# Reworking an antibody interface on the bacterial protein HRbin29_01455

The target is HRbin29_01455, a bacterial member of UPF0102, a family whose name marks it as functionally uncharacterized. The sequence used may be one domain of the protein.

Target sequence: MVTGRQRLGAFAERVARHFLEARGYRFIEANVRLSPGEIDLVMRDGDEVVAVEVRARRDAEGAAAESVGRRKLQRLWRCAAAYAEARGVPLERMRVELVAVELSARGRVERVEHFTALEIPDEDPAAW

The site combines one face of a helix, running from F11 to A22, with neighboring strands and loops that include R26, I28, R44, D47, V49 and V89. Greasy patches sit among many arginines. The binder is an antibody Fv, with its heavy chain mostly over the helix and its light chain mostly over the strands and loops. Binder residues carry the prefix H: or L:, target residues carry none, and numbering runs sequentially along each chain.

Starting binder, heavy then light chain: VH: QVQLQQSGPEDVKPGASVKISCKASGYSVTDEDYAHNWVKQSPGKGLEWLAHIIPFGFTNYNPSLKSRATLTVDKSSSTVYLELRSLTSEDSSVYYCARRNIGSGDAGMDYWGQGTTVTVSS VL: DIVMTQTPSSLPVSLGDQASISCRSSQSLFELLGQTYVEWYLQKPGQSPKLLIYKVSNRASGVPDRFSGSGSGTDFTLKISRVEAEDLGIYYCFQSDSSPYTFGAGTKLELK

Modelled complex:
Amino acid sequence: MVTGRQRLGAFAERVARHFLEARGYRFIEANVRLSPGEIDLVMRDGDEVVAVEVRARRDAEGAAAESVGRRKLQRLWRCAAAYAEARGVPLERMRVELVAVELSARGRVERVEHFTALEIPDEDPAAW
Amino acid sequence: QVQLQQSGPEDVKPGASVKISCKASGYSVTDEDYAHNWVKQSPGKGLEWLAHIIPFGFTNYNPSLKSRATLTVDKSSSTVYLELRSLTSEDSSVYYCARRNIGSGDAGMDYWGQGTTVTVSS
Amino acid sequence: DIVMTQTPSSLPVSLGDQASISCRSSQSLFELLGQTYVEWYLQKPGQSPKLLIYKVSNRASGVPDRFSGSGSGTDFTLKISRVEAEDLGIYYCFQSDSSPYTFGAGTKLELK
């Protein structure tokens, strides 16, 4: 049974996909499960492969675009690295990005924010 | 059965605006599998991609348009529109709309309108 | 912008000839995960362009098997194994890999 939150997340992923496609990205696959976690969208931008985290909120329930903490960013990059290995993509051709989708109570797209080329945090600034 | 029917020829003066329509039949114009592209063909020249509009109304424009264009979709009339503003003689061209399947197969621009001739003359 | 350079600009043929049209991109069009977005279109006199080939080598629906596409990196080719009268017109290559998307300048296939 698909819940209301699962429907919201799936819809936000379609919105994010089309938002990125309008900007010249190409869709590769969605909801990729890997040992470190899951990638919401995998897109191609020219000669690079982009792991995209999608966040969604409906009706003024707060900002969909929260700052990405170091721990979350590290996990996203671990997922991107695992993806690169599994698919034979050079790691230097990988990027991690965030798309935040804000929807109205009626489900209309109100705002889409795109955070491009999130940098790799220091690999292990203290204790990899 | 898929068809794109464009509006007729436009003869306009420099500085004016034009709004070209592209009516889709045989499919839903807002179907998430399709993007609608606009392509320009100047006399004696080749083809130039101008812009596309995709599901949820997202757009991307060739910088050559210098922000003079707006794409819209009207679901109720099954029509995609290209508005061009501040026209010059260099905008005199044939303008095509074309459907692109952006679904899982992404099979290029498979259906084209018949073209709309725009003539800008003083 | 990626420039798509077509050669030749004009290709005179006799019916039944083989024809080969080249398109070279100004940047490598990478084949990450097996996808390269190069297309070929034919425009006959007085008509709209018609899709022939997508993703380098896939024929569009209804396109005869005498048309074939190939290539990778910067070099892409359209071949016609036996030219028929209905094949005459202007051929355009097109990249939809990087925005803005760009056409080649065209190759006119015409009778000698």
């Amino acid at each position: 049974m698909v819940t209301g939150r699962q429907r919201l997340g799936a819809f936000a992923e379609r919105v994010a996909r089309h938002f990125l496609e309008a900007r010249g990205y190409r869709f590769i696959e969605a909801n990729v499960r890997l040992s470190p976690g899951e990638i919401d969208l995998v897109m191609r931008d020219g000669d690079e492969v982009v792991a995209v985290e999608v966040r969604a909120r409906r009706d003024a329930e707060g900002a969909a675009a929260e700052s990405v903490g170091r721990r979350k960013l590290q996990r996203l990059w671990r997922c991107a690295a695992a993806y690169a290995e599994a698919r034979g993509v050079p790691l230097e051709r990988m990027r991690v990005e965030l798309v935040a989708v804000e929807l109205s109570a009626r489900g209309r797209v109100e705002r889409v924010e795109h955070f491009t080329a999130l940098e790799i945090p220091d690999e292990d600034p203290a204790a990899w | 059965q898929v068809q794109l029917q464009q509006s007729g020829p436009e003869d306009v003066k420099p500085g004016a605006s034009v709004k070209i329509s592209c009516k889709a039949s045989g499919y839903s114009v807002t179907d998430e599998d399709y993007a609608h592209n606009w392509v320009k063909q100047s006399p004696g020249k080749g083809l130039e991609w101008l812009a596309h509009i995709i599901p949820f109304g997202f757009t991307n424009y060739n910088p050559s348009l210098k922000s003079r264009a707006t794409l819209t979709v009207d679901k109720s009339s099954s029509t995609v529109y290209l508005e061009l503003r501040s026209l010059t003689s260099e905008d005199s061209s044939v303008y095509y709309c074309a459907r692109r399947n952006i679904g899982s197969g992404d099979a290029g621009m498979d259906y084209w309108g018949q073209g709309t001739t725009v003539t800008v003359s003083s | 912008d990626i420039v798509m350079t077509q050669t030749p600009s004009s290709l005179p043929v006799s019916l039944g000839d083989q024809a080969s049209i080249s398109c070279r991109s100004s940047q490598s069009l990478f084949e990450l995960l097996g996808q390269t977005y190069v297309e070929w279109y034919l425009q006959k006199p007085g008509q709209s362009p018609k899709l022939l080939i997508y993703k380098v080598s896939n024929r569009a629906s209804g396109v005869p098997d005498r048309f074939s596409g190939s290539g990778s990196g910067t070099d892409f080719t359209l071949k016609i194994s036996r030219v028929e009268a209905e094949d005459l017109g202007i051929y355009y290559c097109f990249q939809s890999d990087s925005s803005p998307y760009t056409f080649g300048a065209g190759t006119k296939l015409e009778l000698k």

Every complex described here was modeled, and every binding outcome was computed from those models; nothing was measured. Each design was built on the running best, which at first was the starting binder.

1. Given H:F58→L with H:T59→K, the model would expect binding that was greatly diminished, so the running best stood. Both positions are in CDR-H2. F58 had packed against V15, H18, F19 and V112, while T59 only grazed A22 and R23. The new complex could not be placed reliably, so its contacts can't be read. Leucine is greasy but lacks the aromatic ring, which may have mattered; the pair doesn't separate the two swaps.

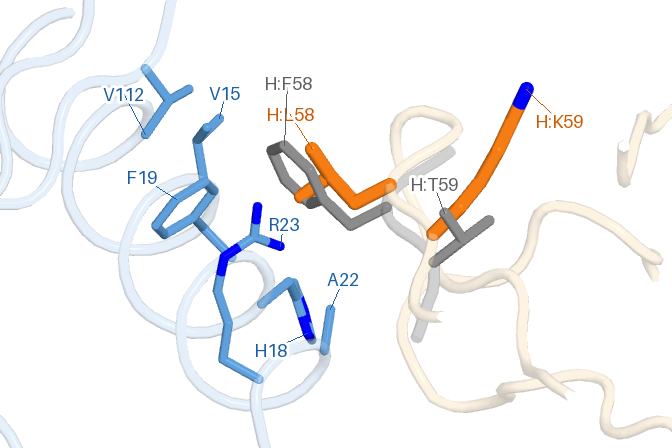
H:F58→L and H:T59→K near target V15, H18, F19, A22, R23 and V112, with old side chains gray, new ones orange and target residues blue. Only one of the repeated predictions is pictured each time, with dashes for its possible hydrogen bonds; the text counts only contacts that most of the models share.

2. The L:L33→W variant, set against the running best, was predicted to be a roughly equivalent binder of the target, and it was not carried forward. L33, in CDR-L1, had packed on I28, Y83 and V89. Tryptophan kept I28 and V89, exchanged Y83 for R87, and added a side-chain H-bond to the backbone of R87. The likely reading is that a larger aromatic was tolerated here, with gains and losses roughly cancelling.

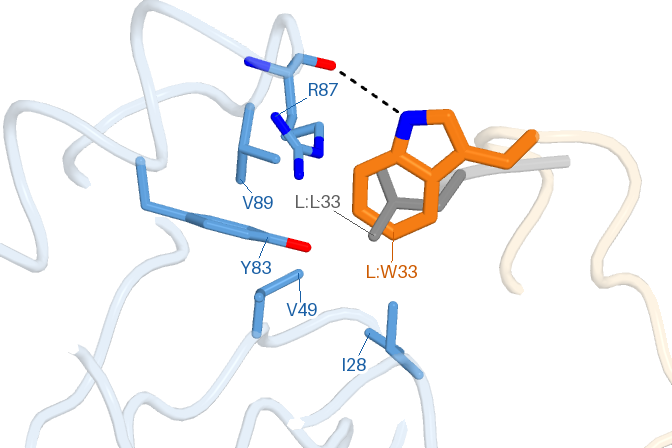
L:L33→W near target I28, V49, Y83, R87 and V89.

3. From what the model said, H:F58→G with L:L32→D likely diminished binding by a large margin, and neither swap was kept. F58 had its aromatic packing on the helix and V112; L32, in CDR-L1, packed on V49. No trustworthy placement emerged for the variant. Both swaps removed greasy surface, a plausible cause, but the design can't say which one did the harm.

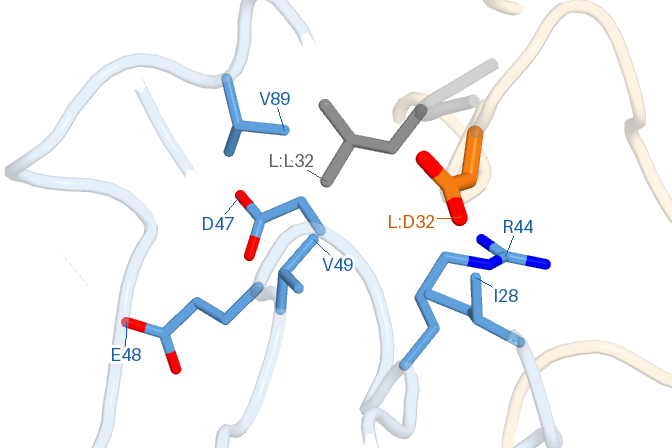
L:L32→D laid onto the earlier design's pose, near target I28, R44, D47, E48, V49 and V89.

4. The short version for L:E31→D: likely better binding, so this swap was carried forward. E31, in CDR-L1, had made no lasting contact with the target, whereas D31 formed a salt bridge with R93. Aspartate keeps the negative charge on a shorter side chain, which may have suited this spot better. Elsewhere, H:N60 lost its H-bond to the backbone of A22, while L:D97 gained a backbone H-bond to R44.

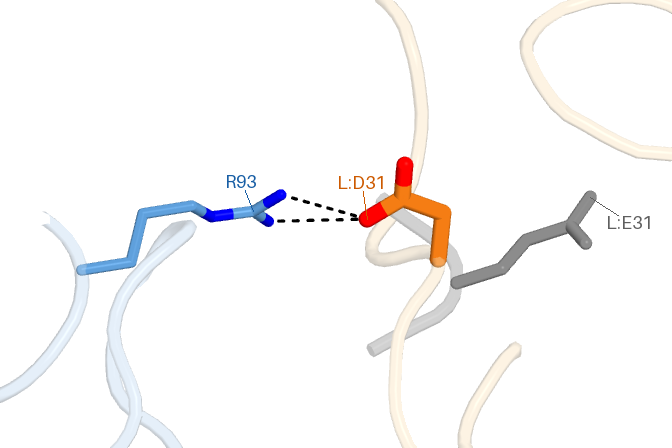
L:E31→D near target R93.

5. For the H:I54→M variant, we'd expect binding to be stronger than the running best's, and M54 joined D31 in the new running best. I54, in CDR-H2, had packed on H18, E21 and A22; M54 held on to E21 and A22 but let go of H18. Nearby, H:H52 gained packing on A22 and a side-chain H-bond to its backbone. Methionine is greasy like isoleucine but more flexible, which may have eased the fit.

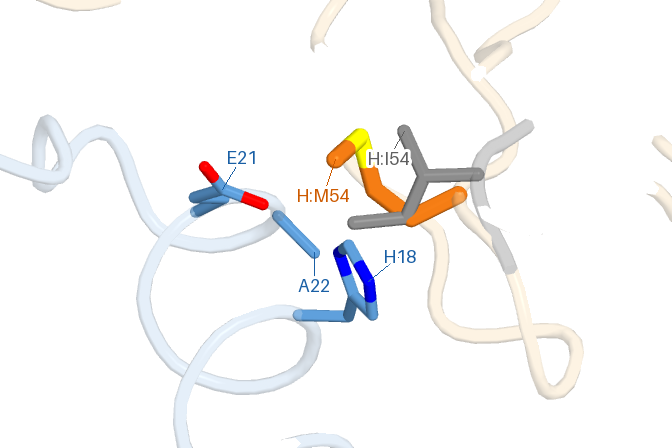
H:I54→M near target H18, E21 and A22.

6. Summary for H:F58→G: a predicted setback, and a large one, so F58 stayed. In the running best, this CDR-H2 phenylalanine packed on V15, H18, F19 and V112. With glycine there, the complex again had no reliable placement. This time the swap stood alone, so the predicted loss belongs to it. Glycine has no side chain to cover that greasy patch, the simplest explanation.

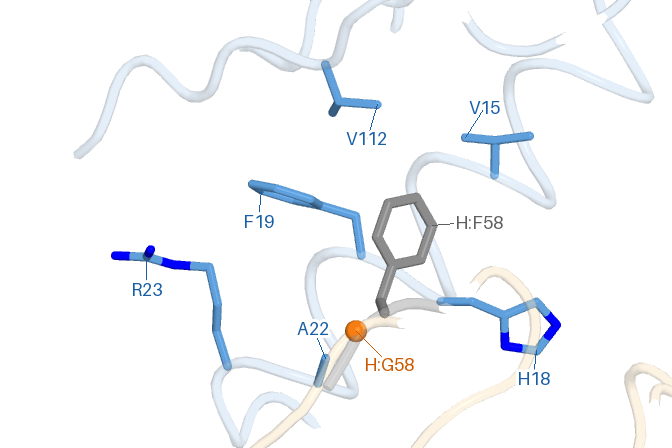
H:F58→G near target V15, H18, F19, A22, R23 and V112.

7. Given L:D97→G, the model would expect binding that was essentially unaltered, and the running best kept D97. This CDR-L3 aspartate had made a salt bridge and a backbone H-bond to R44. Glycine did little more than brush G24 and R26. Meanwhile L:F30 gained a backbone H-bond to R44, and L:L32 began packing on R44 and D47. Those new contacts may have made up for the lost charge pair.

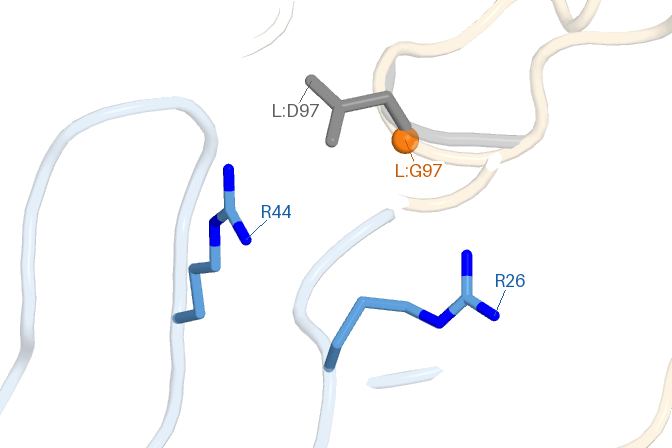
L:D97→G near target R26 and R44.

8. The H:F56→Y variant, set against the running best, was predicted to be a weaker binder of the target, and F56 was retained. In CDR-H2, F56 packed on F11, V15 and H18. Tyrosine kept all three and added R14, so its own contacts don't explain the result. H:H52 did lose both its packing on A22 and its H-bond to that residue's backbone. The added polar hydroxyl may have disturbed a greasy fit.

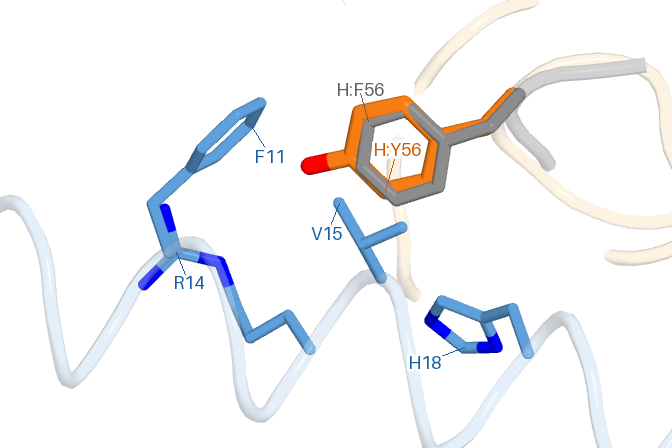
H:F56→Y near target F11, R14, V15 and H18.

9. From what the model said, H:P55→R likely diminished binding severely, and proline stayed. P55, in CDR-H2, had packed on H18. Arginine found no lasting partner, and the whole pose shifted; H:I102 lost its backbone H-bond to R17, and L:Q35 its packing on I28. Bringing another positive charge to a surface already rich in arginine is a likely reason.

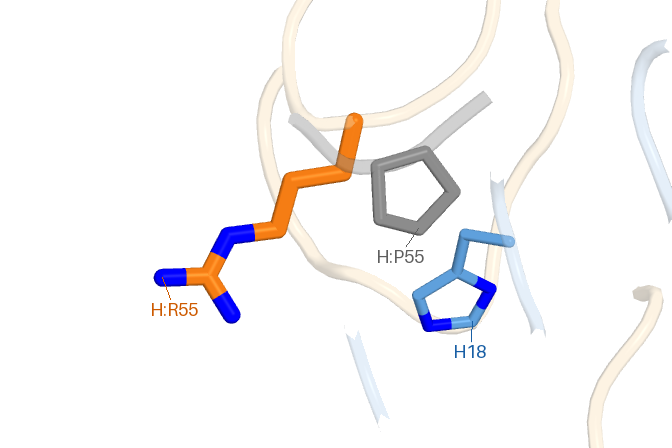
H:P55→R near target H18.

10. The short version for H:F58→L with L:Y37→F: likely much worse binding, and neither swap was kept. In CDR-H2, L58 still packed on H18 and F19 but lost V15 and V112. In CDR-L1, F37 kept the packing on R26 and picked up R44. The smaller, non-aromatic leucine covered less of the helix patch, which probably contributed, though the two swaps were not separated.

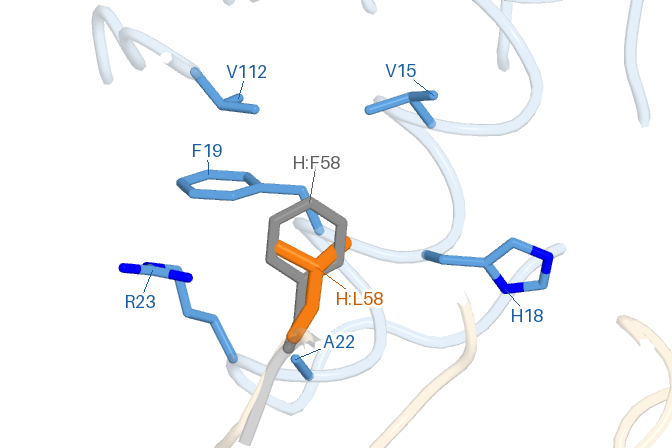
H:F58→L near target V15, H18, F19, A22, R23 and V112.

11. For the H:E32→S plus H:F58→W variant, we'd expect binding to be far weaker than the running best's, so both original residues remained. In CDR-H1, E32 had a salt bridge with R14; S32 had an H-bond to R14 and a backbone H-bond to H18 instead. In CDR-H2, W58 packed on F19, A22 and V112 but gave up V15 and H18. Losing a negative charge opposite R14 may have hurt, as may the bulkier ring; the pair can't apportion blame.

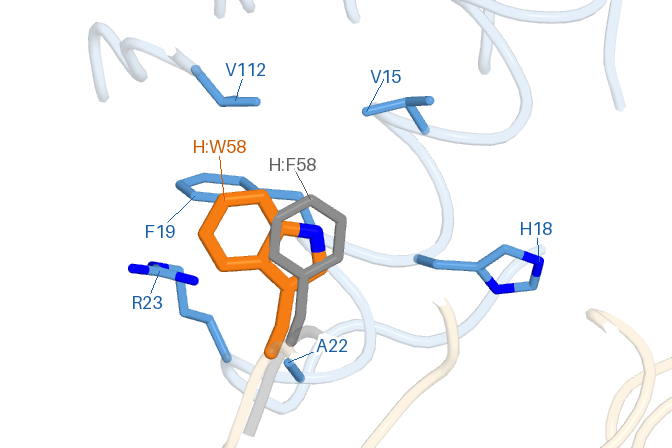
H:F58→W near target V15, H18, F19, A22, R23 and V112.

12. Summary for H:F58→L with L:Y101→P: a large predicted setback, with nothing carried forward. As before, L58 held H18 and F19 and lost V15 and V112. Y101, in CDR-L3, had only grazed E21, G24 and R26, and P101 had no lasting contact. Since Y101 had little to lose, the reduced cover at position 58 is the likelier cause, but the design doesn't prove it.

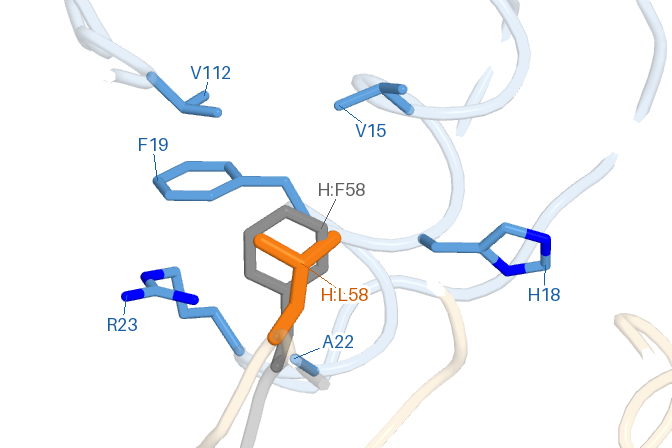
H:F58→L near target V15, H18, F19, A22, R23 and V112.

13. Given H:N101→D, H:A107→K, L:L33→W and L:D97→G together, the model would expect binding that was improved, and all four entered the running best. W33 packed on I28, Y83, R87 and V89, with a side-chain H-bond to the backbone of R87. G97 gave up the salt bridge with R44, while L:F30 and L:Q35 gained backbone H-bonds to it. The two CDR-H3 residues touched nothing steadily before or after. W33 and G97 had each looked neutral alone, in earlier backgrounds, so the source of the gain stays open.

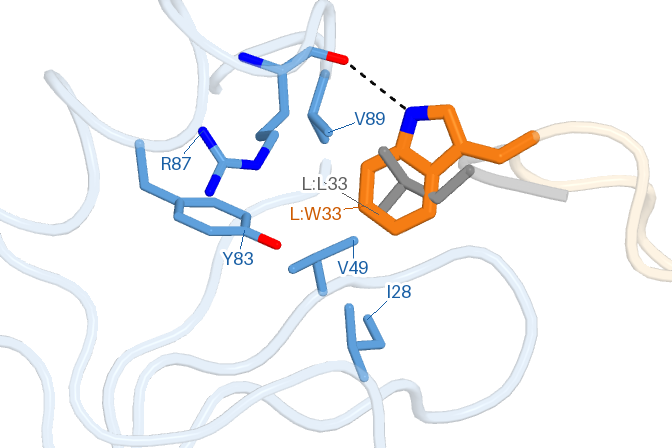
L:L33→W near target I28, V49, Y83, R87 and V89.

14. The variant with H:F56→Y, H:N60→L, H:G103→W and L:F30→M, set against the running best, was predicted to be a far weaker binder of the target, and all four were dropped. F56 had packed on F11, V15 and H18; N60 had a side-chain H-bond to the backbone of A22; G103 barely met R17; and F30 packed on D47 with a backbone H-bond to R44. No dependable placement was found. Leucine can't replace the H-bond from N60, one possible factor among four.

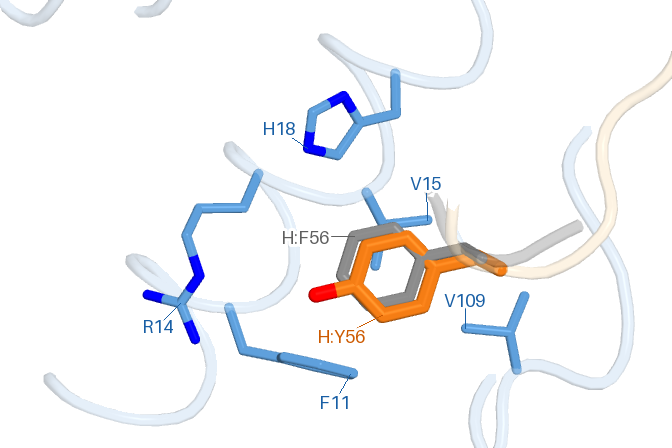
H:F56→Y near target F11, R14, V15, H18 and V109.

15. From what the model said, H:G105→D with L:G34→N likely enhanced binding, and both were carried forward. Neither position, one in CDR-H3 and the other in CDR-L1, had steady contact with the target before or after. Nearby, H:F56 added packing on R14, H:G103 gained a backbone H-bond to R17, and L:D31 gained one to D47, while L:F30 lost its own to R44. These shifts were indirect, and the contacts don't really explain the gain.

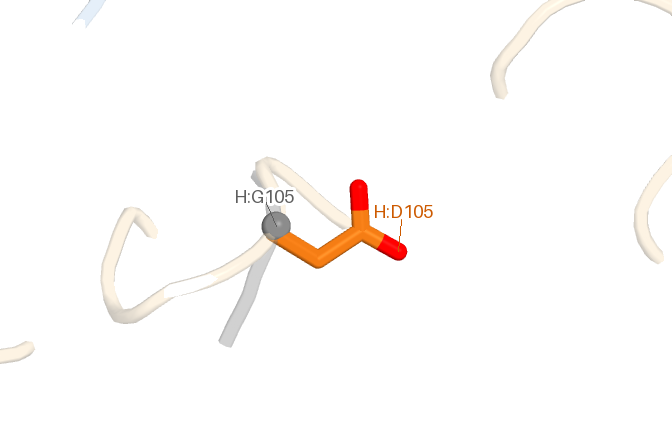
H:G105→D, with no target residue close enough to be drawn.

16. The short version for L:L32→K: likely much worse binding, so leucine stayed. In CDR-L1, L32 had packed on R44, D47 and V49 and made backbone H-bonds to R44 and D47. K32 lost all of those and packed on G88 and V89 instead. Putting a charged side chain where a greasy one had fitted is the probable problem.

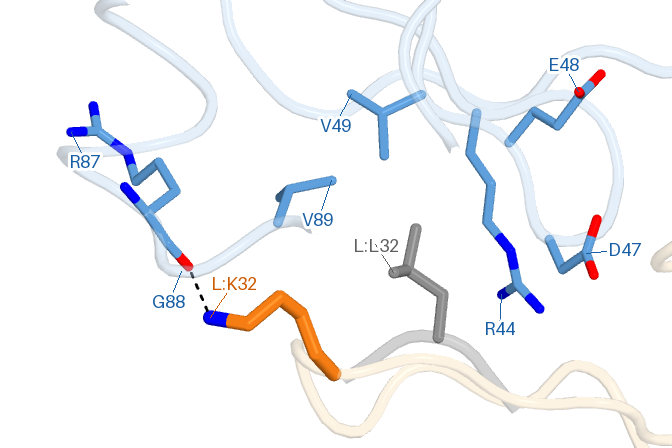
L:L32→K near target R44, D47, E48, V49, R87, G88 and V89.

The overall best was therefore the design reached with H:G105→D and L:G34→N. It also carried H:I54→M, H:N101→D, H:A107→K, L:E31→D, L:L33→W and L:D97→G, and it was predicted to bind far better than the starting binder.

Final binder, heavy then light chain: VH: QVQLQQSGPEDVKPGASVKISCKASGYSVTDEDYAHNWVKQSPGKGLEWLAHIMPFGFTNYNPSLKSRATLTVDKSSSTVYLELRSLTSEDSSVYYCARRDIGSDDKGMDYWGQGTTVTVSS VL: DIVMTQTPSSLPVSLGDQASISCRSSQSLFDLWNQTYVEWYLQKPGQSPKLLIYKVSNRASGVPDRFSGSGSGTDFTLKISRVEAEDLGIYYCFQSGSSPYTFGAGTKLELK

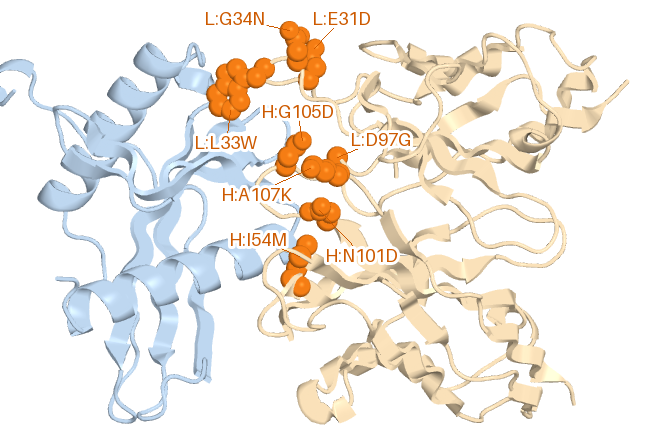
The whole final complex, with the target pale blue, the binder pale orange and the side chains that differ from the start shown as orange spheres.

What this target wants, as far as the predictions go, is a greasy, aromatic grip on the helix, backed by well-placed polar contacts. H:F58 was the clearest anchor: glycine alone was predicted to be very costly, and every design with leucine or tryptophan there also fared badly, though always alongside another swap. The predictions favored phenylalanine over tyrosine at H:56, a flexible greasy residue at H:54, and proline rather than arginine at H:55. On the light chain, they favored leucine at L:32, where lysine did badly alone and aspartate did badly in a pair. L:33 accepted either leucine or tryptophan.

Around these anchors, the arginines offered partners for negative charge. In the final model, H:E32 paired with R14 and H:D106 with R26, although D106 was never varied and E32 only in a pair. Not every such pair counted: losing the one between L:D97 and R44 cost nothing noticeable. L:D31 was favored over glutamate, yet its salt bridge with R93 was absent from the final model, so the reason is unsettled. The main things to avoid were shrinking the side chain at H:58, adding positive charge at H:55 or L:32, and crediting any single swap with a gain that arrived in a group.